Side-chain swaps in a minibinder against an archaeal CYTH domain-containing protein

The surface that the binder covers is formed by two helices of the target, a nearby strand and short stretches of loop. It mixes aliphatic and aromatic side chains with acidic and basic ones. The target is an archaeal CYTH domain-containing protein, and the binder is a 68-residue minibinder with three helices. Every structure and outcome described here is computed, and none comes from a binding experiment.

Target sequence: MSKIEVETRSFLSDEEYARLVSFMESDAEHVKDDEQETVYFSGDKDLRVQKNSTGAKIILKGGKIHDIHREEKEVSFKKDDFEKMESILVGTGLEVEIRWFRKRKEFKWMGAKVCLDKTRGYGNIIEIEIMCDEDGVDDAREEVSLLMKGLKVSQTPKYVFDERFNYYKKNWKRLVD

Starting binder sequence: MKRLLREIRRQLRELADALDDSEEFKEDVDEFLDALEGASPISPERALELLPAFVRLRMREYERRRRQ

A model of the two together, with the target as the first chain:
């Protein structure tokens, strides 16, 4: 129980996204590309159903938002049953709260995981992640910040992410059309 | 580490001067070297791993802008 994910993320303009994809494709290890659709359901539970090119899964996260450890229950199933699974859950009275359509390019670069995402109607995002133990968290935070600055990407404040998320939540049907 | 970064900064600024009218490149180089020196006790070995990639990124941006 000693691995901690330290990450940072920022929104990217289309020009920055193209620049960084080109850079990573030439200078990093390209790990994989993935297209993922995720459905978040209404209610007091954190329930999701998602699919990509290889499969689908249903995920329930338990506990409270402030808990140090939240339980996670996950079941994989056939990708072709994704719509059926969604229909079953809606049939129980749940509503689709948000639907995400994300294209992700994943790279390994300078000891970090770098993801370059295009999410339809939401924006382009870079995420940089380093795994560390508890003693290494402060060093990892400084390193992900350094890597972001080195890529010449401006930090996106948390409140900007919060505002964009709330806007997407209220408008996603129009934004993804 | 400081002596190494000072020498690298000197050499990169000489390269920028050779590129003729490259003040933006110099500012970009100064910005990331300042971040390297001030934000973390990065080992010389780690710095030598990072710097070529960062410089290549800046050179591509500089060349793109000159074509415009």
């Amino acid at each position: 129980m000693s691995k901690i994910e330290v990450e940072t993320r920022s929104f990217l303009s289309d020009e920055e996204y193209a620049r960084l994809v080109s850079f990573m494709e030439s200078d990093a290890e390209h790990v994989k590309d993935d297209e993922q659709e995720t459905v978040y359901f209404s209610g007091d539970k954190d329930l999701r159903v998602q699919k990509n090119s290889t499969g689908a899964k249903i995920i329930l996260k338990g506990g409270k938002i402030h808990d140090i450890h939240r339980e996670e229950k996950e079941v994989s199933f056939k990708k072709d049953d994704f719509e059926k699974m969604e229909s079953i859950l809606v049939g129980t009275g749940l509503e689709v709260e948000i639907r995400w359509f994300r294209k992700r390019k994943e790279f390994k670069w300078m000891g970090a995981k770098v993801c370059l995402d295009k999410t339809r109607g939401y924006g382009n995002i870079i995420e940089i992640e380093i795994m560390c133990d508890e003693d290494g968290v402060d060093d990892a935070r400084e390193e992900v910040s350094l890597l972001m600055k080195g890529l010449k990407v401006s930090q996106t404040p948390k409140y900007v992410f919060d505002e964009r998320f709330n806007y997407y939540k209220k408008n996603w049907k129009r934004l993804v059309d | 580490m400081k002596r190494l970064l000072r020498e690298i900064r000197r050499q990169l600024r000489e390269l920028a001067d050779a590129l003729d009218d490259s003040e933006e490149f110099k500012e970009d180089v100064d910005e990331f070297l300042d971040a390297l020196e001030g934000a973390s006790p990065i080992s010389p070995e780690r710095a030598l791993e990072l710097l070529p990639a960062f410089v290549r990124l800046r050179m591509r941006e500089y060349e793109r802008r000159r074509r415009q």

On the target, one helix supplies R19, L20, F23 and D27, and the other supplies E142, E143, L146, L147, K149, G150 and L151, followed by K152 in a loop. W109 lies on the strand, with M110 in the adjoining loop. Swaps always refer to the binder, and each variant is made from and compared with the current lead. Initially this is the starting design, which cannot be placed on the target with confidence.

The predicted affinity of the S40G+F54W+R60E variant decreases. S40G makes a binder loop more flexible, while in helix 3 F54W enlarges an aromatic ring and R60E reverses a charge. Neither parent nor variant has a reliable placement, so contacts cannot explain the decline.

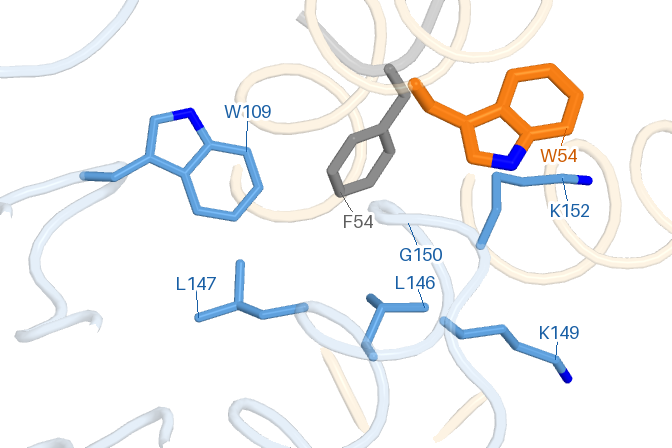
The F54W swap near target W109, L146, L147 and G150, with the old side chain in gray, the new one in orange and target residues in blue. Here and below, any dashes link polar atoms that lie close in one sampled model; the text goes by what most predictions agree on, which may be fewer bonds.

For R58G, the computed verdict is detrimental. The swap removes a long, positively charged side chain from helix 3. Glycine tends to destabilize helices, which may contribute, but the binding arrangement remains uncertain and no particular lost contact can be blamed.

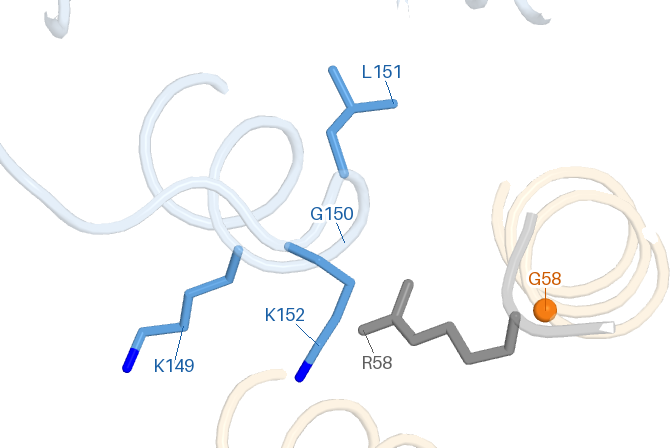
The R58G swap with target K149, G150, L151 and K152.

When A39L+L57T+R64Q is introduced into the current lead, predicted binding weakens. The loop gains a larger hydrophobic residue, while helix 3 exchanges a leucine for a small, polar, β-branched threonine and loses a positive charge. There is again no dependable model of the complex from which to read a cause.

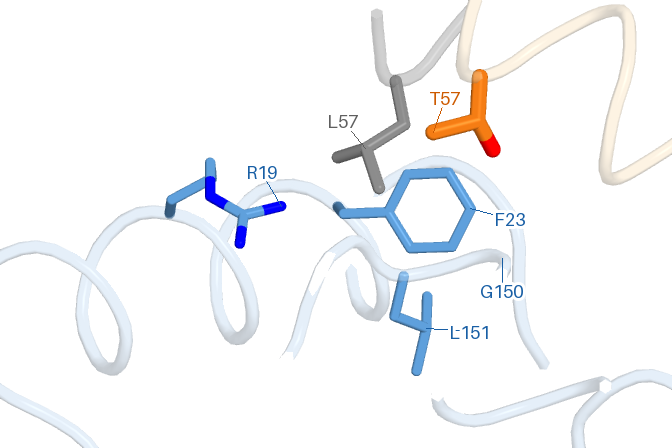
The L57T swap with target R19, F23, G150 and L151.

R58P amounts to a loss for predicted binding. Proline lacks the amide hydrogen needed for regular helical hydrogen bonding and could distort helix 3. Both glycine and proline also give up the arginine side chain, and without a trustworthy placement, helix disruption cannot be told apart from the loss of that group. The starting design remains the current lead.

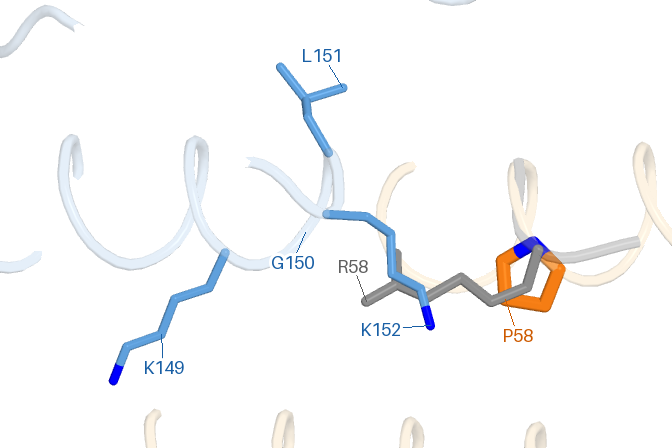
The R58P swap with target K149, G150, L151 and K152.

The predicted affinity of the P41G+L57F+R60S variant increases greatly. The binder now takes up a well-defined position on the target. Its F57 rests against target R19, L20, F23, L151 and K152, a patch of hydrophobic side chains bordered by the aliphatic stems of basic residues, well suited to an aromatic ring. In the binder loop, G41 forms a backbone hydrogen bond to target E142. Unlike proline, glycine has an amide hydrogen to offer and lets the loop bend freely. S60 only grazes target F23, and its small size may leave room that arginine did not. All these explanations are plausible, but no swap is isolated, so the gain belongs to the set. This variant becomes the current lead.

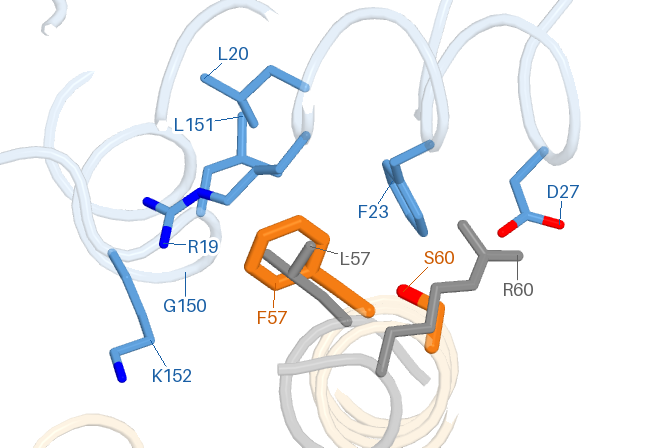
The L57F and R60S swaps with target R19, L20, F23, D27, L151 and K152.

For E31W+R56N+R58Q, the computed verdict is strongly detrimental. In helix 2, W31 reaches target K149 and G150, where the glutamate had no lasting contact. N56 hydrogen-bonds to target D27, which R56 lay against, but offers no complementary charge. The clearest loss is at position 58. The arginine donates a hydrogen bond to the backbone of target G150 and lies along K152, whereas the shorter glutamine merely brushes both. Arginine suits the exposed carbonyls near the end of a helix, so its removal may account for part of the drop, although the other swaps could contribute.

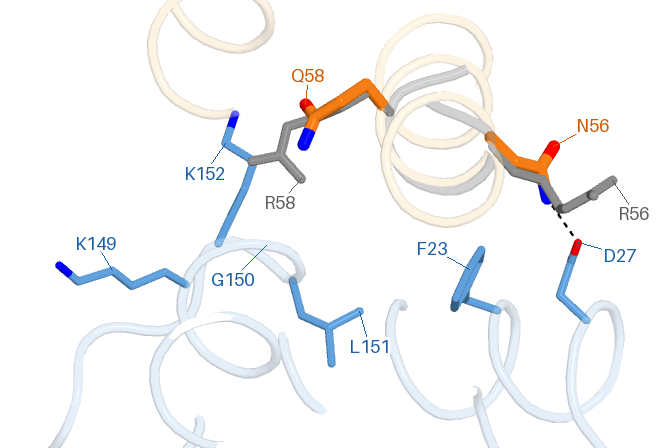
The R58Q and R56N swaps with target F23, D27, K149, G150, L151 and K152.

When S43T is introduced into the current lead, modelled binding improves. Neither serine nor threonine at this loop position makes a persistent contact with the target. Elsewhere, however, binder I42 now meets target L146, and binder R58 gains a hydrogen bond to the backbone of target K149. The effect is presumably indirect: threonine keeps the hydroxyl and adds a methyl group, which may settle the loop leading into helix 3. S43T is carried forward.

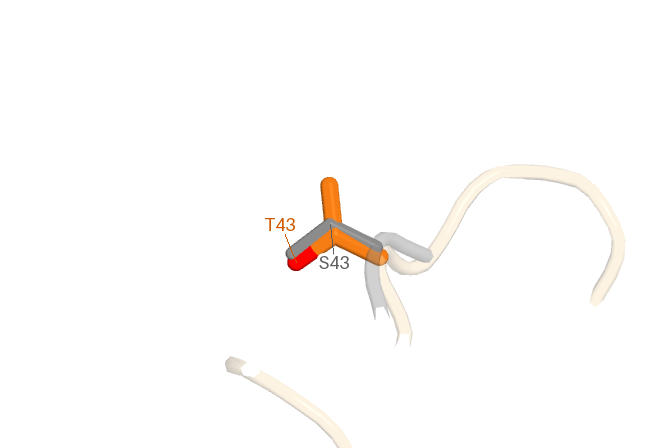
The S43T swap, with no target residue close enough to be drawn.

D28E+A39L+R56K amounts to a large loss for predicted binding. The swapped residues themselves appear to do their jobs. E28 preserves the salt bridge to target K152, K56 preserves the one to target D27, and L39 touches target L146 as well as the E142 contacted by alanine. Their neighbors fare less well, since binder I42 loses target E143 and L146, and binder L50 also loses L146. The bulkier L39 may displace them, though it is never tested alone. Keeping the same charges evidently does not guarantee keeping the fit.

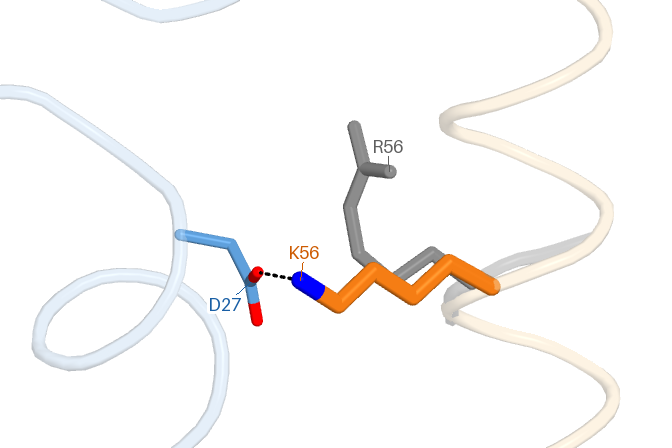
The R56K swap with target D27.

The predicted affinity of the R3E+R13H+R64A variant increases. Positions 3 and 13 in helix 1 have no regular contact with the target before or after the swaps. In helix 3, R64 lay against target R19, an unfavorable pairing of like charges, and alanine withdraws from it. Binder E61 meanwhile gains contact with target K152. Relief of repulsion near R19 is a reasonable inference, but the binder's lower overall positive charge could also matter. All three swaps enter the current lead.

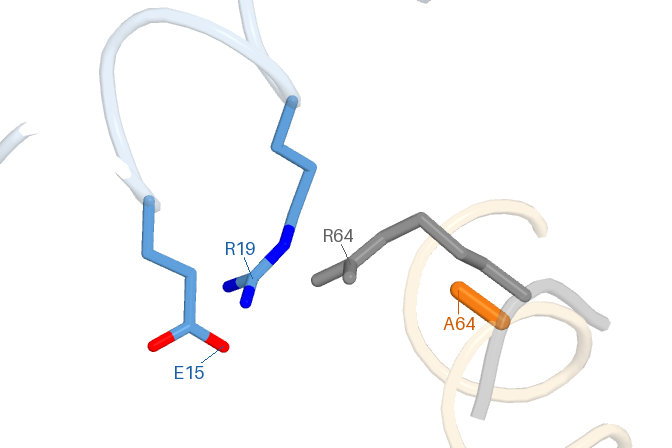
The R64A swap with target E15 and R19.

For L12A+E27R+F54S, the computed verdict is detrimental. Binder positions 12 and 27 stay clear of the target. F54, by contrast, sits against target W109, L146, L147 and G150, a largely hydrophobic hollow where the glycine leaves room for a ring. Serine retains only G150. Binder F32 moves against target K149 and G150, and R46 against E143, while I42 loses E143 and L50 loses M110. The pattern suggests that the interface shifts around an underfilled hollow, although L12A could also affect the binder's own fold.

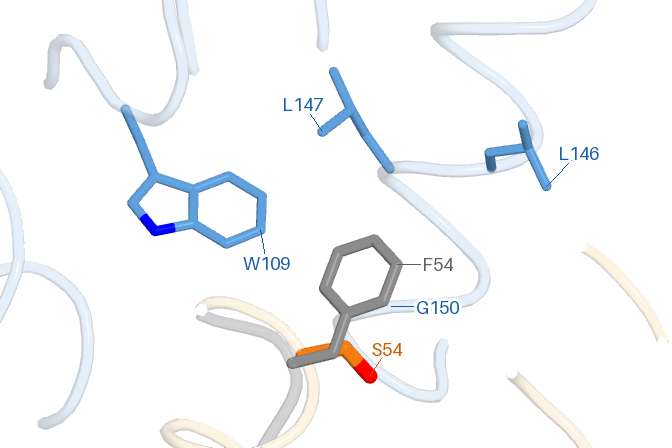
The F54S swap with target W109, L146, L147 and G150.

When S22A+F54S+V55L is introduced into the current lead, predicted binding weakens. Positions 22 and 55 make no sustained target contact with either side chain. S54 this time hydrogen-bonds to the backbone of target G150, but again fails to reach W109, L146 and L147. Binder F32 once more moves onto target K149 and G150, and I42 loses E143. The new polar bond appears to be a poor substitute for burying a phenyl ring.

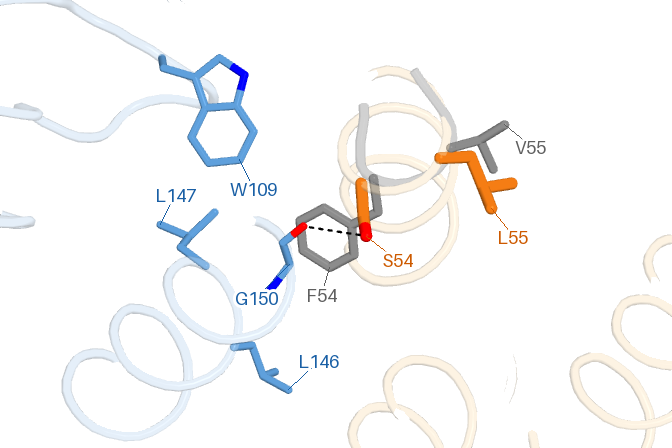
The F54S and V55L swaps with target W109, L146, L147 and G150.

F32L+L50I+F54S amounts to a loss for modelled binding. Binder L50 spans target M110, L146 and L147, whereas isoleucine, which branches closer to the backbone, keeps only L147. S54 is again confined to G150, and L32 makes only glancing contact with K149 and G150. Binder E31 gains a salt bridge to target K149, A35 touches the same lysine, and R46 meets M110. These additions apparently do not offset the thinner hydrophobic center.

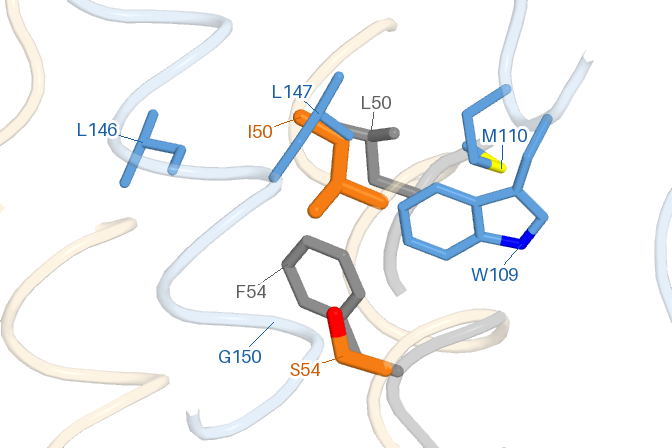
The F54S and L50I swaps with target W109, M110, L146, L147 and G150.

The predicted affinity of the A53R+F54N+R58L variant decreases. Binder A53 fits against target W109 and M110. Arginine keeps M110 and reaches D27, forming a salt bridge and a hydrogen bond to its backbone, but gives up W109. N54 hydrogen-bonds to the backbone of target G150 without filling the hollow. L58 still touches target K152, but its side chain cannot make the arginine's hydrogen bonds to K149 and G150. Binder E24 gains a salt bridge to K152 and F32 meets G150, while I42 loses E143 and L50 loses M110 and L146. The new contacts seem insufficient to replace the central packing and backbone bonds.

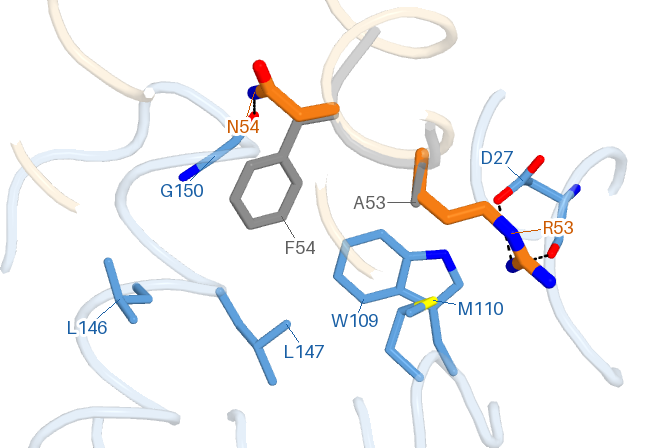
The A53R and F54N swaps with target D27, W109, M110, L146, L147 and G150.

For A39R+L50I+F54Y, the computed verdict is strongly detrimental. The binder can no longer be positioned reliably, so the contacts of A39 with target E142 and of L50 and F54 with the hydrophobic center have no identifiable replacements. Tyrosine may force a hydroxyl into a nonpolar space, and arginine may crowd the loop. L50I has already appeared in a variant that kept its placement, so it is unlikely to be the whole cause.

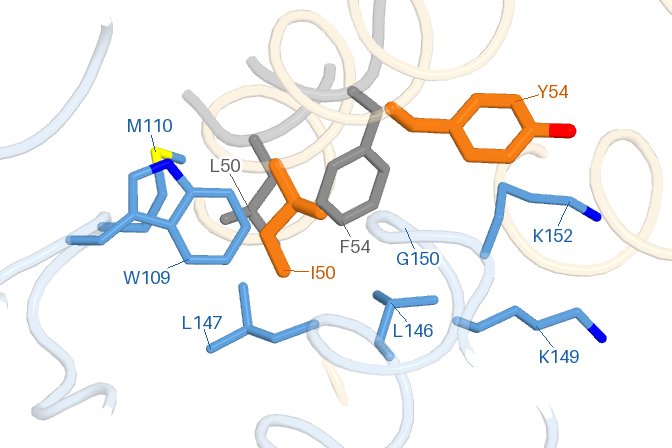
The F54Y and L50I swaps with target W109, M110, L146, L147, K149, G150 and K152.

When S40K+E49H+F54V is introduced into the current lead, predicted binding weakens. K40 keeps the backbone hydrogen bond to target E142, as expected of a main-chain interaction, and H49 contacts target M110 more fully than the glutamate did. V54, although hydrophobic, reaches only G150. Binder F32 shifts onto target L146 and G150, while D28 loses its packing against K152, G41 its hydrogen bond to E142, and L50 its contact with L146. Position 54 therefore seems to need size as well as nonpolar character.

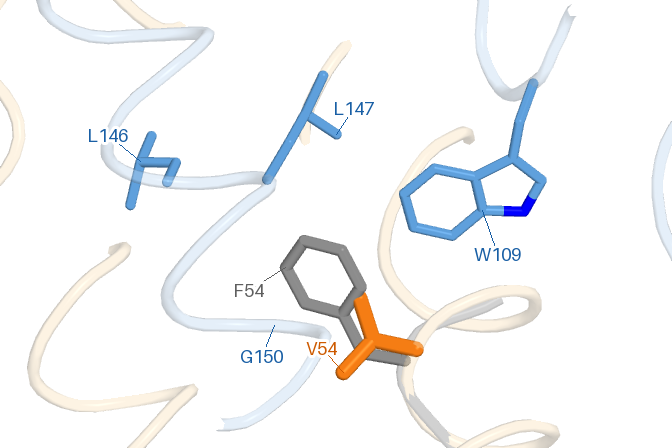
The F54V swap with target W109, L146, L147 and G150.

The best design overall carries P41G+L57F+R60S, S43T and R3E+R13H+R64A. Its predicted binding is far better than that of the starting design, and its interface is modelled with confidence.

Final binder sequence: MKELLREIRRQLHELADALDDSEEFKEDVDEFLDALEGASGITPERALELLPAFVRFRMSEYEARRRQ

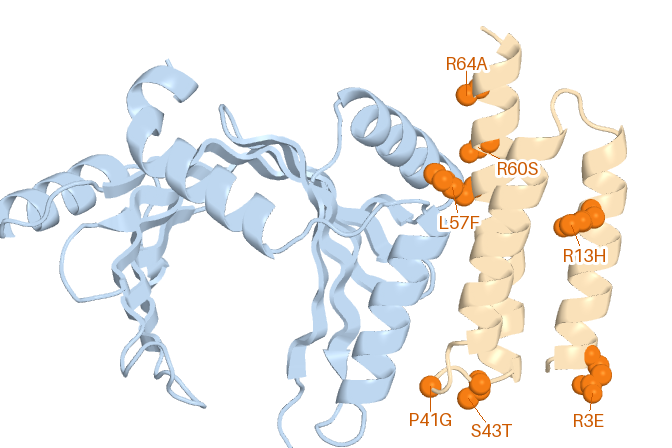
The whole final complex, with the target in pale blue, the binder in pale orange and the side chains that differ from the start as orange spheres.

The predictions favor a binder that lays a hydrophobic helix face across this surface. Phenylalanine at binder position 57 covers target L20, F23, L151 and K152, and phenylalanine at 54 fills the hollow formed by W109, L146, L147 and G150. Leucine at 50 and a small alanine at 53 extend this face toward target M110, while binder L36 and I42 cover L146. Every variant that replaces F54, whether with a smaller, more polar or larger residue, is predicted to bind less well, though each also carries other swaps.

Around this center, the models favor complementary polar groups. Binder R58 bonds to the backbone of target K149 and G150, and R46 to the backbone of M110 and the side chain of E143. Binder R56 pairs with target D27, D28 with K152, and E61 with both R19 and K152. The preferred loop has a small A39, backbone hydrogen bonds from S40 and G41 to target E142, and threonine at 43, the only swap whose benefit is shown in isolation. Small, uncharged residues are favored at 60 and 64. The predictions argue against replacing R58, adding bulk at 39, placing positive charge beside target R19, or trading the central hydrophobic contacts for polar ones.